# Designing an antibody against a Micrococcaceae DUF3253 protein

The target is a DUF3253 domain-containing protein from Micrococcaceae.

Target sequence: MGERIRATIRSLLSHRANTSICPSDVARIVGGPDEGWRKCMGQVRQIAAALAVQGEVVATQNGEPVEADGVKGPIRIRRRHPGE

Starting antibody Fv, with each chain numbered sequentially: VH: QVQLVESGGGVVKPGGSLRVSCVVSGFTFSNSVMHWVRQAPGKGLEWVSSIRQDESIKNYAESVKGRFTISRDNAKNSLYLQMNSLRAEDTAVYYCARIAVLGDYILVLDPWGQGTLVTVSS VL: QAVVTQPPSVSGAPGQRVIISCTGSGSNLGDDKPVHWYQQLPGTAPKLLIYGNNNRPSGVPDRFSGSKSGTSASLAITGLQAEDEADYYCQSFPSATRAVFGGGTKLTVL

In silico complex, binder last:
């Protein structure tokens, strides 16, 4: 599951139209349309946080960098900008 | 080979200040989240603070919040902990540690430095 | 002040099996929070022993194993040897940039 989540995040962010994504965009792909995607949300946030630790992505809330697995409420995941 | 070397420990009186440093080599420091962990003599490990690569997020244990400041200089491969208003209970060996991401995206603290001793004594 | 609890000490004779427990809460040892174990020999820095509940880094003997169920984790050491005498800590990340350690367990080899 973890590698599938990572690959999905990287794939979604590789599209030029996607400046940012949310955890549910990833969960719906890896967990499916039913309650399966809701059960994946915690792990999606955990993997997003690990990718941020690696410097590959930034999780944001209201435009500010946050820990993907350390805040409540909606977040966005985006590519890390050059120089950031 | 990855190396983490702490320095700046010493003896200081209660209410005093001290800065400890960690110099790293053998990995790209600017890409790594860093942590401080301390250990009072004869006691267990206590997490102290962490800092992201770009300093966008800094976290502190409640016991040090408002008194300690974590910072980094990525150009010098250096991590710092500024400790103000020191108390006897801050006496400890201070370790720096790197976050590593291992298989299946699991975060660990690896490796650790050998530590630097801070003694707060009258 | 999130508490992760370990027994203060355990002991065993050479060749025996010992188990060191690590108990916390959903906020620090919940299902989405892997547990790591560190060995600290006297006078040295802690060293990664087990990561992600049950994975051994290269160079760690297979007589060390880990497990996790609910908010409890265990380190098992089989074929106990004199050089295993050390302090052992469990650790988790409540979030990616916050860590918590168990209180530590002194293992004595009789």
């Amino acid at each position: 599951m973890g590698e599938r989540i990572r690959a999905t995040i990287r794939s979604l962010l590789s599209h030029r139209a996607n400046t940012s994504i949310c955890p549910s965009d990833v969960a719906r792909i890896v967990g499916g349309p039913d309650e399966g995607w809701r059960k994946c949300m915690g792990q999606v946030r955990q993997i997003a946080a690990a990718l941020a630790v690696q410097g590959e992505v930034v999780a944001t809330q209201n435009g500010e960098p946050v820990e993907a697995d350390g805040v409540k409420g909606p977040i966005r995941i985006r590519r890390r900008h050059p120089g950031e | 080979q990855v190396q983490l070397v702490e320095s700046g420990g010493g003896v200081v009186k209660p209410g005093g200040s001290l800065r400890v440093s960690c110099v790293v080599s053998g990995f790209t420091f600017s890409n790594s989240v860093m942590h401080w962990v301390r250990q009072a003599p004869g006691k267990g490990l206590e997490w102290v603070s962490s800092i992201r690569q770009d300093e966008s997020i800094k976290n502190y244990a409640e016991s040090v919040k408002g008194r300690f400041t974590i910072s980094r200089d990525n150009a010098k491969n250096s991590l710092y902990l500024q400790m103000n208003s020191l108390r006897a209970e801050d006496t400890a060996v201070y370790y720096c540690a790197r976050i590593a991401v291992l298989g299946d995206y699991i975060l660990v603290l690896d490796p650790w430095g050998q530590g630097t001793l801070v003694t707060v004594s009258s | 002040q999130a508490v992760v609890t370990q027994p203060p000490s355990v002991s065993g004779a050479p060749g025996q099996r010992v188990i060191i427990s690590c108990t916390g809460s959903g906020s620090n040892l919940g299902d989405d929070k892997p547990v790591h174990w560190y060995q600290q020999l006297p006078g040295t820095a802690p060293k990664l022993l087990i990561y992600g509940n049950n994975n051994r880094p290269s160079g760690v003997p297979d007589r060390f194993s880990g497990s996790k169920s609910g908010t409890s984790a265990s380190l098992a050491i089989t074929g106990l040897q004199a050089e295993d005498e050390a302090d052992y800590y469990c650790q988790s990340f409540p979030s990616a940039t916050r860590a918590v350690f168990g209180g530590g367990t002194k293992l004595t080899v009789l």

None of these antibodies has been made or assayed, so every structure and binding effect here is a prediction.

## Heavy and light CDR3

What does heavy V101I + Y105W do to the starting design? Computed binding goes up, and this variant becomes the template for further changes. Heavy Tyr105 lies against the target's Gly2, Glu3, Arg6, Ile47 and Leu51 and hydrogen-bonds to Arg6. Tryptophan bonds to Glu3 instead and rests on Arg6, Leu51 and Gln54, while heavy Asp104 gains contact with target Gly2. Heavy Ile101 touches target Gln54 just as valine does. The larger ring may suit this helical surface, but the two changes cannot be credited separately.

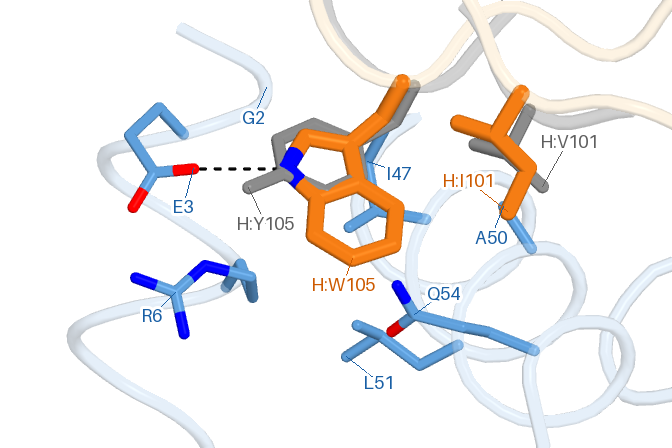
Heavy V101I + Y105W near target Glu3, Arg6, Leu51 and Gln54, with old side chains in gray, new ones in orange and target residues in blue. These views use one predicted model apiece and draw its polar contacts as dashes; the discussion ignores those that don't recur across predictions.

How does light A96Y fare? It raises computed binding and joins the template. Alanine touches target Ala49 and makes a backbone hydrogen bond to Asp69. Tyrosine keeps both, reaches target Val53 and Glu67, and adds a backbone bond to Glu67. Light Lys33 also gains a bond to the target's Asp69 backbone, although heavy Arg52 loses its hold on target Ala52. The ring probably helps by spanning the target's helix and neighboring loop.

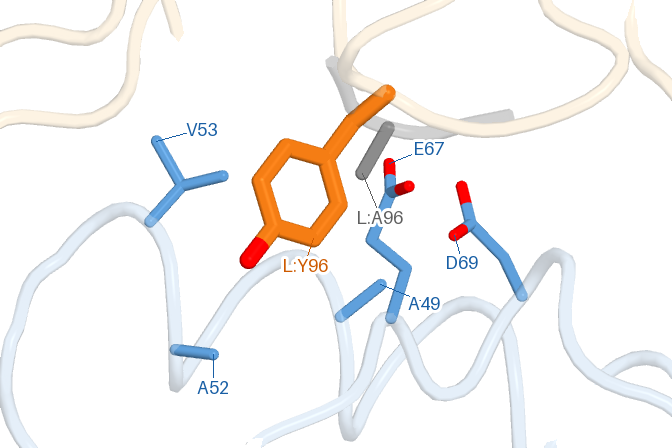
Light A96Y with target Ala49, Val53, Glu67 and Asp69.

What about light T97D next door? Computed binding goes down sharply, and the variant has no reliable pose. In the template, light Thr97 sits against target Glu67 and hydrogen-bonds to it through both backbone and side chain. Aspartate would replace a hydroxyl donor with a negative charge beside that glutamate, a likely source of repulsion.

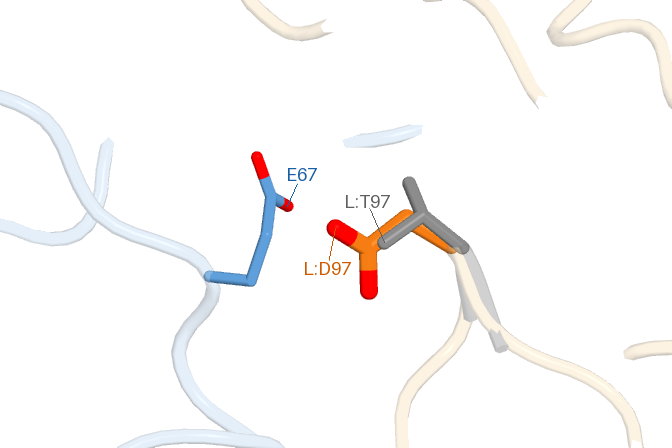
Light T97D beside target Glu67.

Can the template take heavy I57F + light Y96F? Computed binding falls steeply, again without a trustworthy structure. Heavy Ile57, in CDR2, and light Tyr96 both touch target Glu67 in the template. One change adds bulk there and the other removes a hydroxyl, but this variant cannot show which matters.

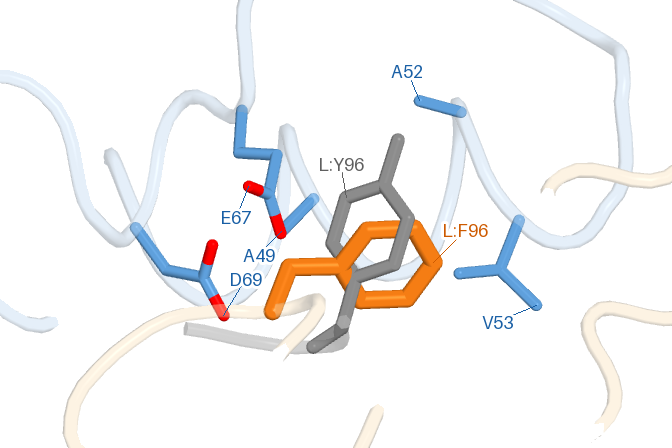
Light Y96F near target Ala49, Val53 and Glu67, with the variant laid onto the template's pose.

## Heavy CDR2 and CDR3

What happens with heavy I101V + L107I? Computed binding goes down. Heavy Val101 keeps isoleucine's contacts with target Ala50 and Gln54 and adds Val53. Heavy Leu107 covers target Ala49, Ala50 and Val53, whereas isoleucine misses Ala49. Heavy Asp104 also loses bonds to the target's first two residues, and heavy Asp54 nears the like-charged target Glu84. Leucine's shape may fit the helix better, though neither change is isolated.

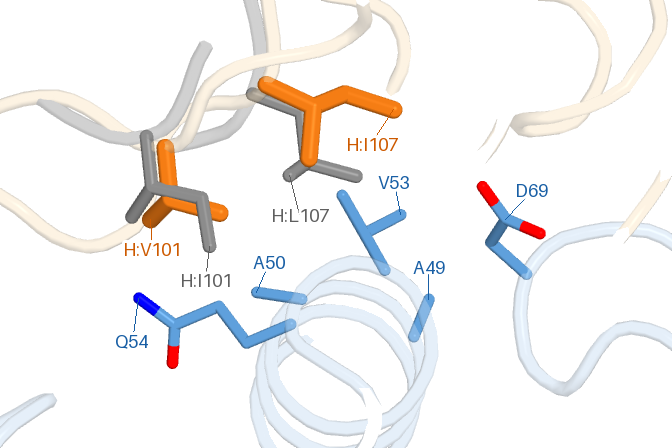
Heavy I101V + L107I with target Ala49, Ala50, Val53 and Gln54.

And heavy R52D + D104V? The result is a large drop in computed binding, with no dependable placement on the target. Heavy Arg52 only grazes target Ala52, but heavy Asp104 hydrogen-bonds to the backbone of target Met1, Gly2 and Glu3. A carboxylate suits the exposed NH groups at a helix's start, and valine's side chain cannot accept such bonds. The charge reversal at heavy 52 may also contribute.

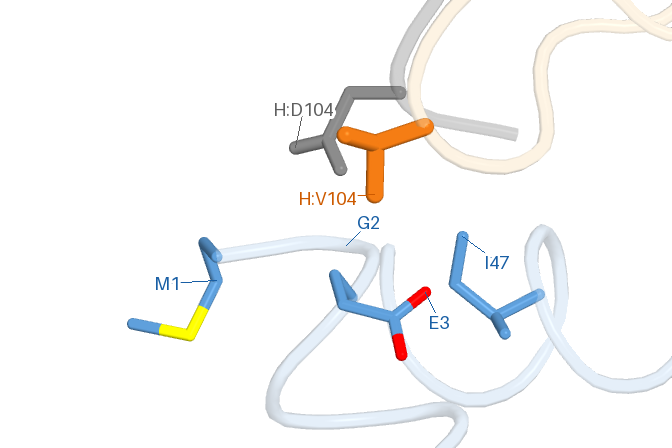
Heavy D104V near target Met1, Gly2 and Glu3, with the variant laid onto the template's pose.

## Light CDR1 and CDR3

How does light D32S + Y96L compare with the template? Computed binding is far lower. In CDR1, light Ser32 preserves aspartate's contact with target Gly42 and its backbone bond to Gln46. Light Leu96 still reaches target Val53 and Glu67 but gives up Ala49 and the backbone bond to Glu67. Light Lys33 loses its bond to target Asp69 too. These losses suggest that leucine is a poor stand-in for the ring.

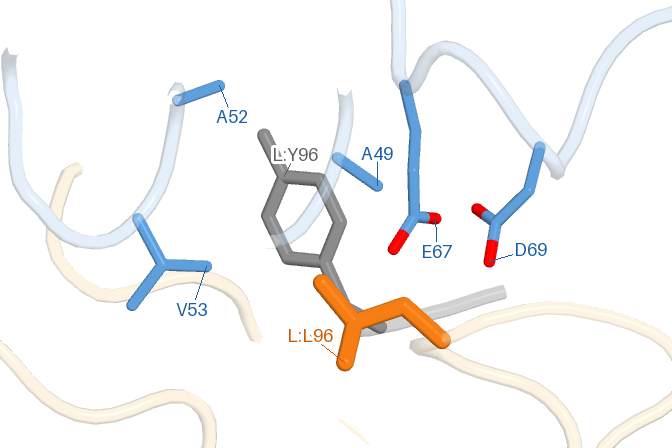
Light Y96L with target Ala49, Val53, Glu67 and Asp69.

Does light D32N matter on its own? Computed binding holds about level, so the template stays. Asparagine retains the contact with target Gly42 and the backbone bond to Gln46, and also leans against Gln46. Because that bond uses the antibody's main chain, the side chain's charge is probably dispensable.

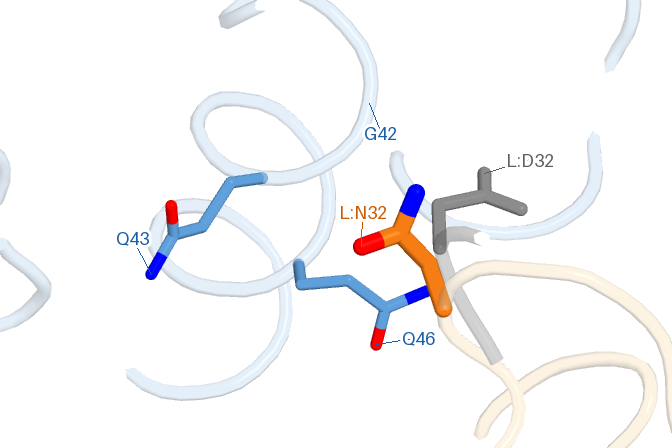
Light D32N with target Gly42, Gln43 and Gln46.

What comes of light D32Y + Y96F? Computed binding barely moves, and neither change is kept. Light Tyr32 maintains the old contacts and adds target Gln43. Light Phe96 covers target Ala49, Val53 and Glu67 as tyrosine does, although both it and light Thr97 lose backbone bonds to Glu67. The ring thus seems more important than its hydroxyl. This casts suspicion on heavy I57F in the earlier pairing, unless light Tyr32 is compensating here.

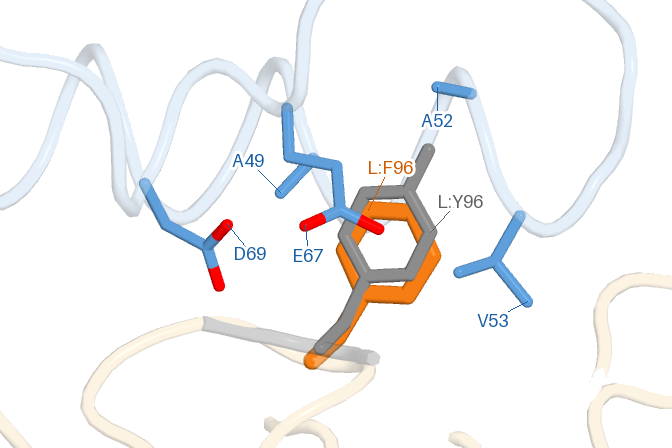
Light Y96F with target Ala49, Val53, Glu67 and Asp69.

## Heavy CDR1 and the CDR3 loops

What is the effect of heavy F29S + S30N? Computed binding goes up, and both changes enter the template. Neither CDR1 position touches the target consistently, before or after, so the contacts do not explain the gain. An indirect effect on loop shape is possible.

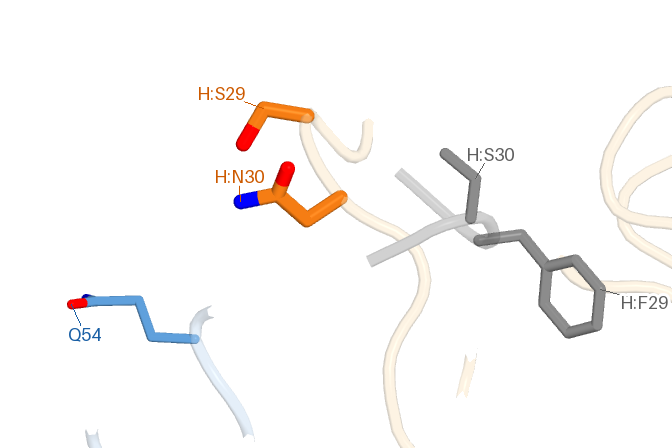
Heavy F29S + S30N and target Gln54, with the old binder laid onto the new pose.

Where does heavy W105Y + light D32N land? Computed binding is essentially unchanged, and the template stands. Heavy Tyr105 keeps tryptophan's bond to target Glu3 and its contacts with Arg6, Ile47 and Ala50, trading Leu51 and Gln54 for Gly2. Light Asn32 behaves like aspartate. Either large aromatic appears to serve at heavy 105, which cautions against crediting the first gain to tryptophan alone.

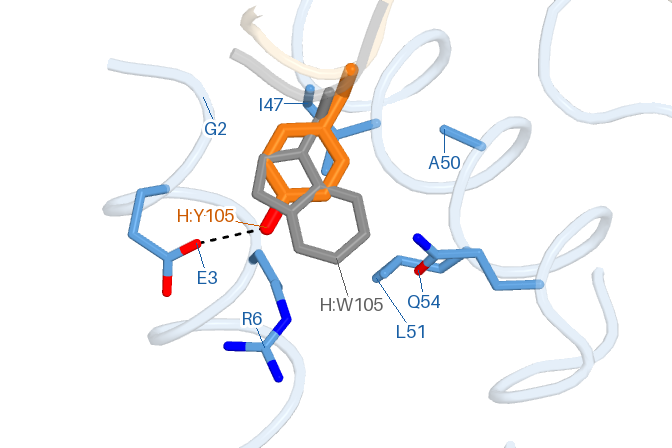
Heavy W105Y with target Gly2, Glu3, Arg6, Ile47, Leu51 and Gln54.

What if light Y96A restores the starting residue? Computed binding goes down a long way. Of tyrosine's contacts, alanine retains only the backbone bond to target Asp69. Heavy Trp105 also loses target Ala50, heavy Leu107 loses Ala49, and light Lys33 loses its bond to Asp69. This single change suggests that the ring helps seat both chains as well as making its own contacts.

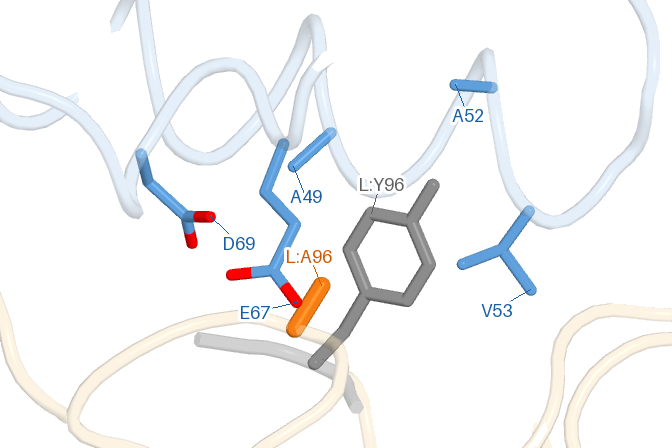
Light Y96A with target Ala49, Val53, Glu67 and Asp69.

Is light D32T + Y96A any different? Here too, computed binding lies far below the template's. Light Thr32 touches target Gly42 but lacks the bond to Gln46, and light Ala96 holds only a backbone bond to target Glu67. The same two heavy CDR3 contacts disappear, so the missing ring is probably explanation enough.

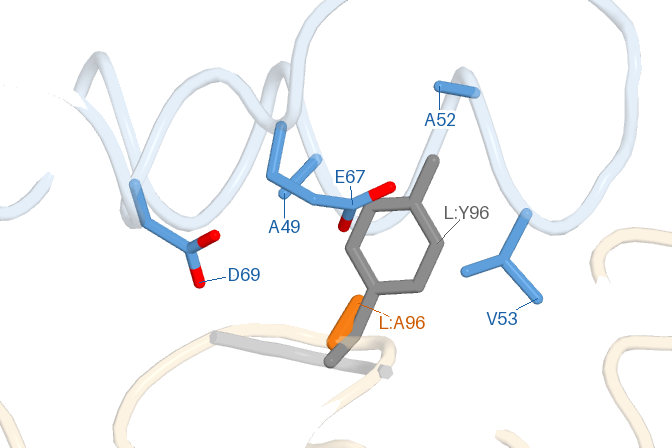
Light Y96A, from the variant with D32T, near target Ala49, Val53, Glu67 and Asp69.

How does the interface respond to heavy W105H + L107W? Computed binding drops heavily. Heavy His105 touches only target Gln46, abandoning the Glu3 bond and the whole patch from Arg6 to Gln54 that tryptophan covers. Heavy Trp107 keeps leucine's three partners, but heavy Val33 loses target Val53 and heavy Asp104 loses its bond to Gly2. Histidine may be too small and polar, or the added bulk at heavy 107 may displace the loop.

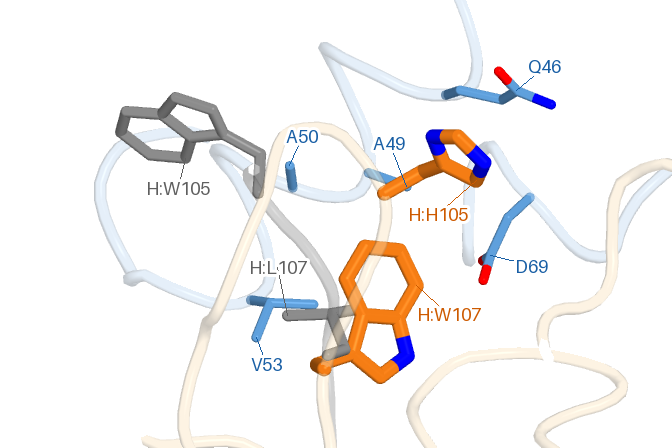
Heavy W105H + L107W near target Gln46, Ala49, Ala50 and Val53, with the old binder laid onto the new pose.

## Around the target's Glu67 loop

What does light D32T + T97D bring? It brings a steep fall in computed binding. Light Thr32 keeps aspartate's contacts with target Gly42 and Gln46. Light Asp97, however, loses both of threonine's bonds to target Glu67 and sets its negative charge close to that glutamate. Light Tyr96 loses its Glu67 bond as well. Together with the result for T97D alone, this points to charge repulsion.

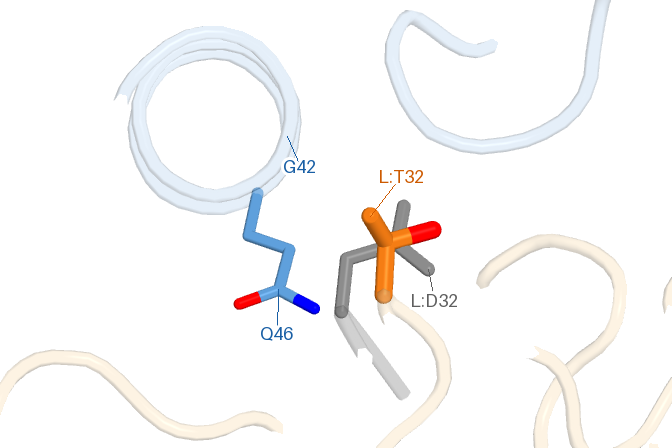
Light D32T with target Gly42 and Gln46.

Does heavy I57L shift anything? Computed binding stays much the same, and the template keeps isoleucine. Both residues rest against target Glu67, suggesting that either similarly sized aliphatic side chain fits.

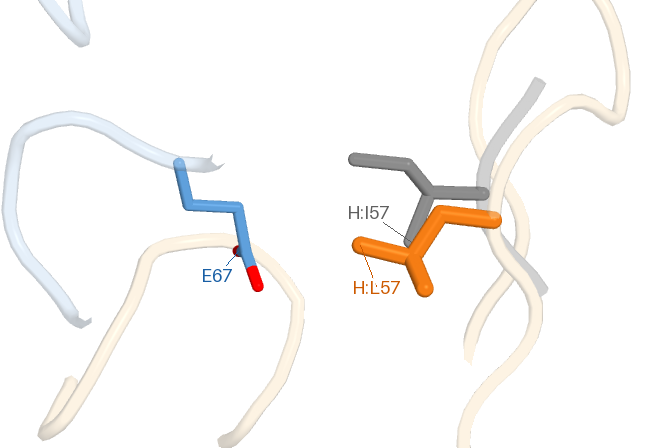
Heavy I57L beside target Glu67.

What about heavy S32G + light S95G? There is no appreciable change in computed binding, and neither is carried forward. Heavy Ser32 only brushes target Val53, and glycine makes no lasting contact. Light Ser95 touches and hydrogen-bonds to target Glu67, whereas glycine merely skims that loop. The serine's bond seems expendable, perhaps because light Tyr96 gains contact with target Asp69 and other neighbors adjust.

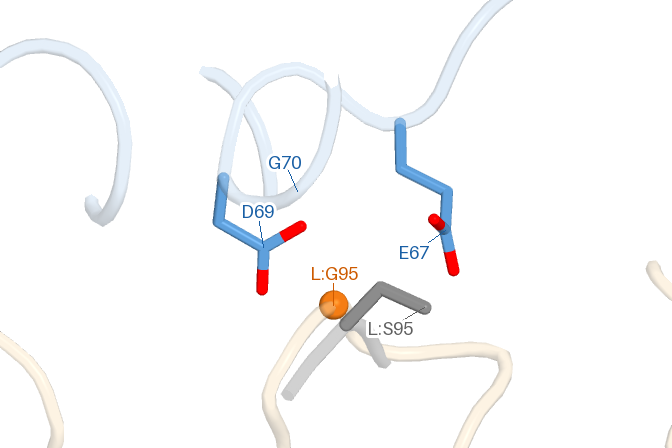
Light S95G with target Glu67, Asp69 and Gly70.

## What the target wants from a binder

The best design carries heavy F29S + S30N + V101I + Y105W and light A96Y. Its computed binding is far above the starting design's, and its interface is predicted with confidence.

Final sequences: VH: QVQLVESGGGVVKPGGSLRVSCVVSGFTSNNSVMHWVRQAPGKGLEWVSSIRQDESIKNYAESVKGRFTISRDNAKNSLYLQMNSLRAEDTAVYYCARIAILGDWILVLDPWGQGTLVTVSS VL: QAVVTQPPSVSGAPGQRVIISCTGSGSNLGDDKPVHWYQQLPGTAPKLLIYGNNNRPSGVPDRFSGSKSGTSASLAITGLQAEDEADYYCQSFPSYTRAVFGGGTKLTVL

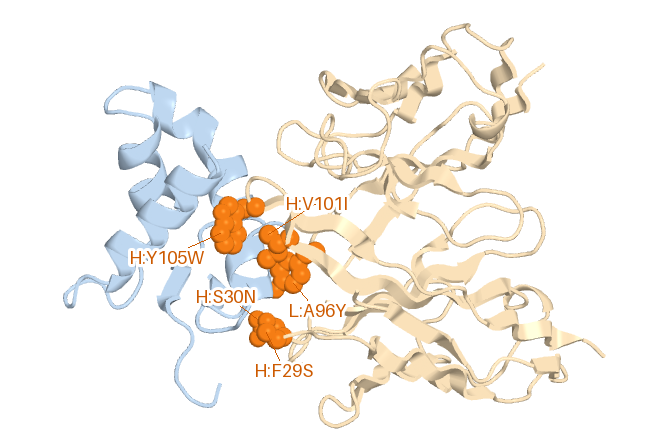
The whole final complex, with the target in pale blue, the binder in pale orange and side chains that differ from the start as orange spheres.

The predictions most clearly favor an aromatic ring at light 96, spanning target Ala49, Val53 and Glu67. Tyrosine works in the models and phenylalanine can, while variants with alanine or leucine fare much worse. Target Glu67 is best met by hydrogen-bond donors and positive charge, supplied by light Thr97 and a salt bridge from light Arg98. Avoid aspartate at light 97.

On the target's helices, the predictions favor tryptophan or tyrosine at heavy 105, over Arg6 and Ile47, and leucine at heavy 107, over Ala49, Ala50 and Val53. They also support keeping heavy Asp104 against the target's N-terminal backbone. Heavy Ile101, Ser29 and Asn30 come from favorable pairs, with their individual roles unresolved.

Light 32, light 95 and heavy 32 appear more forgiving, and heavy 57 accepts isoleucine or leucine. Heavy R52D, I57F, D104V, W105H, L107I and L107W all deserve caution, although each lowers computed binding only as part of a pair and none is tested alone.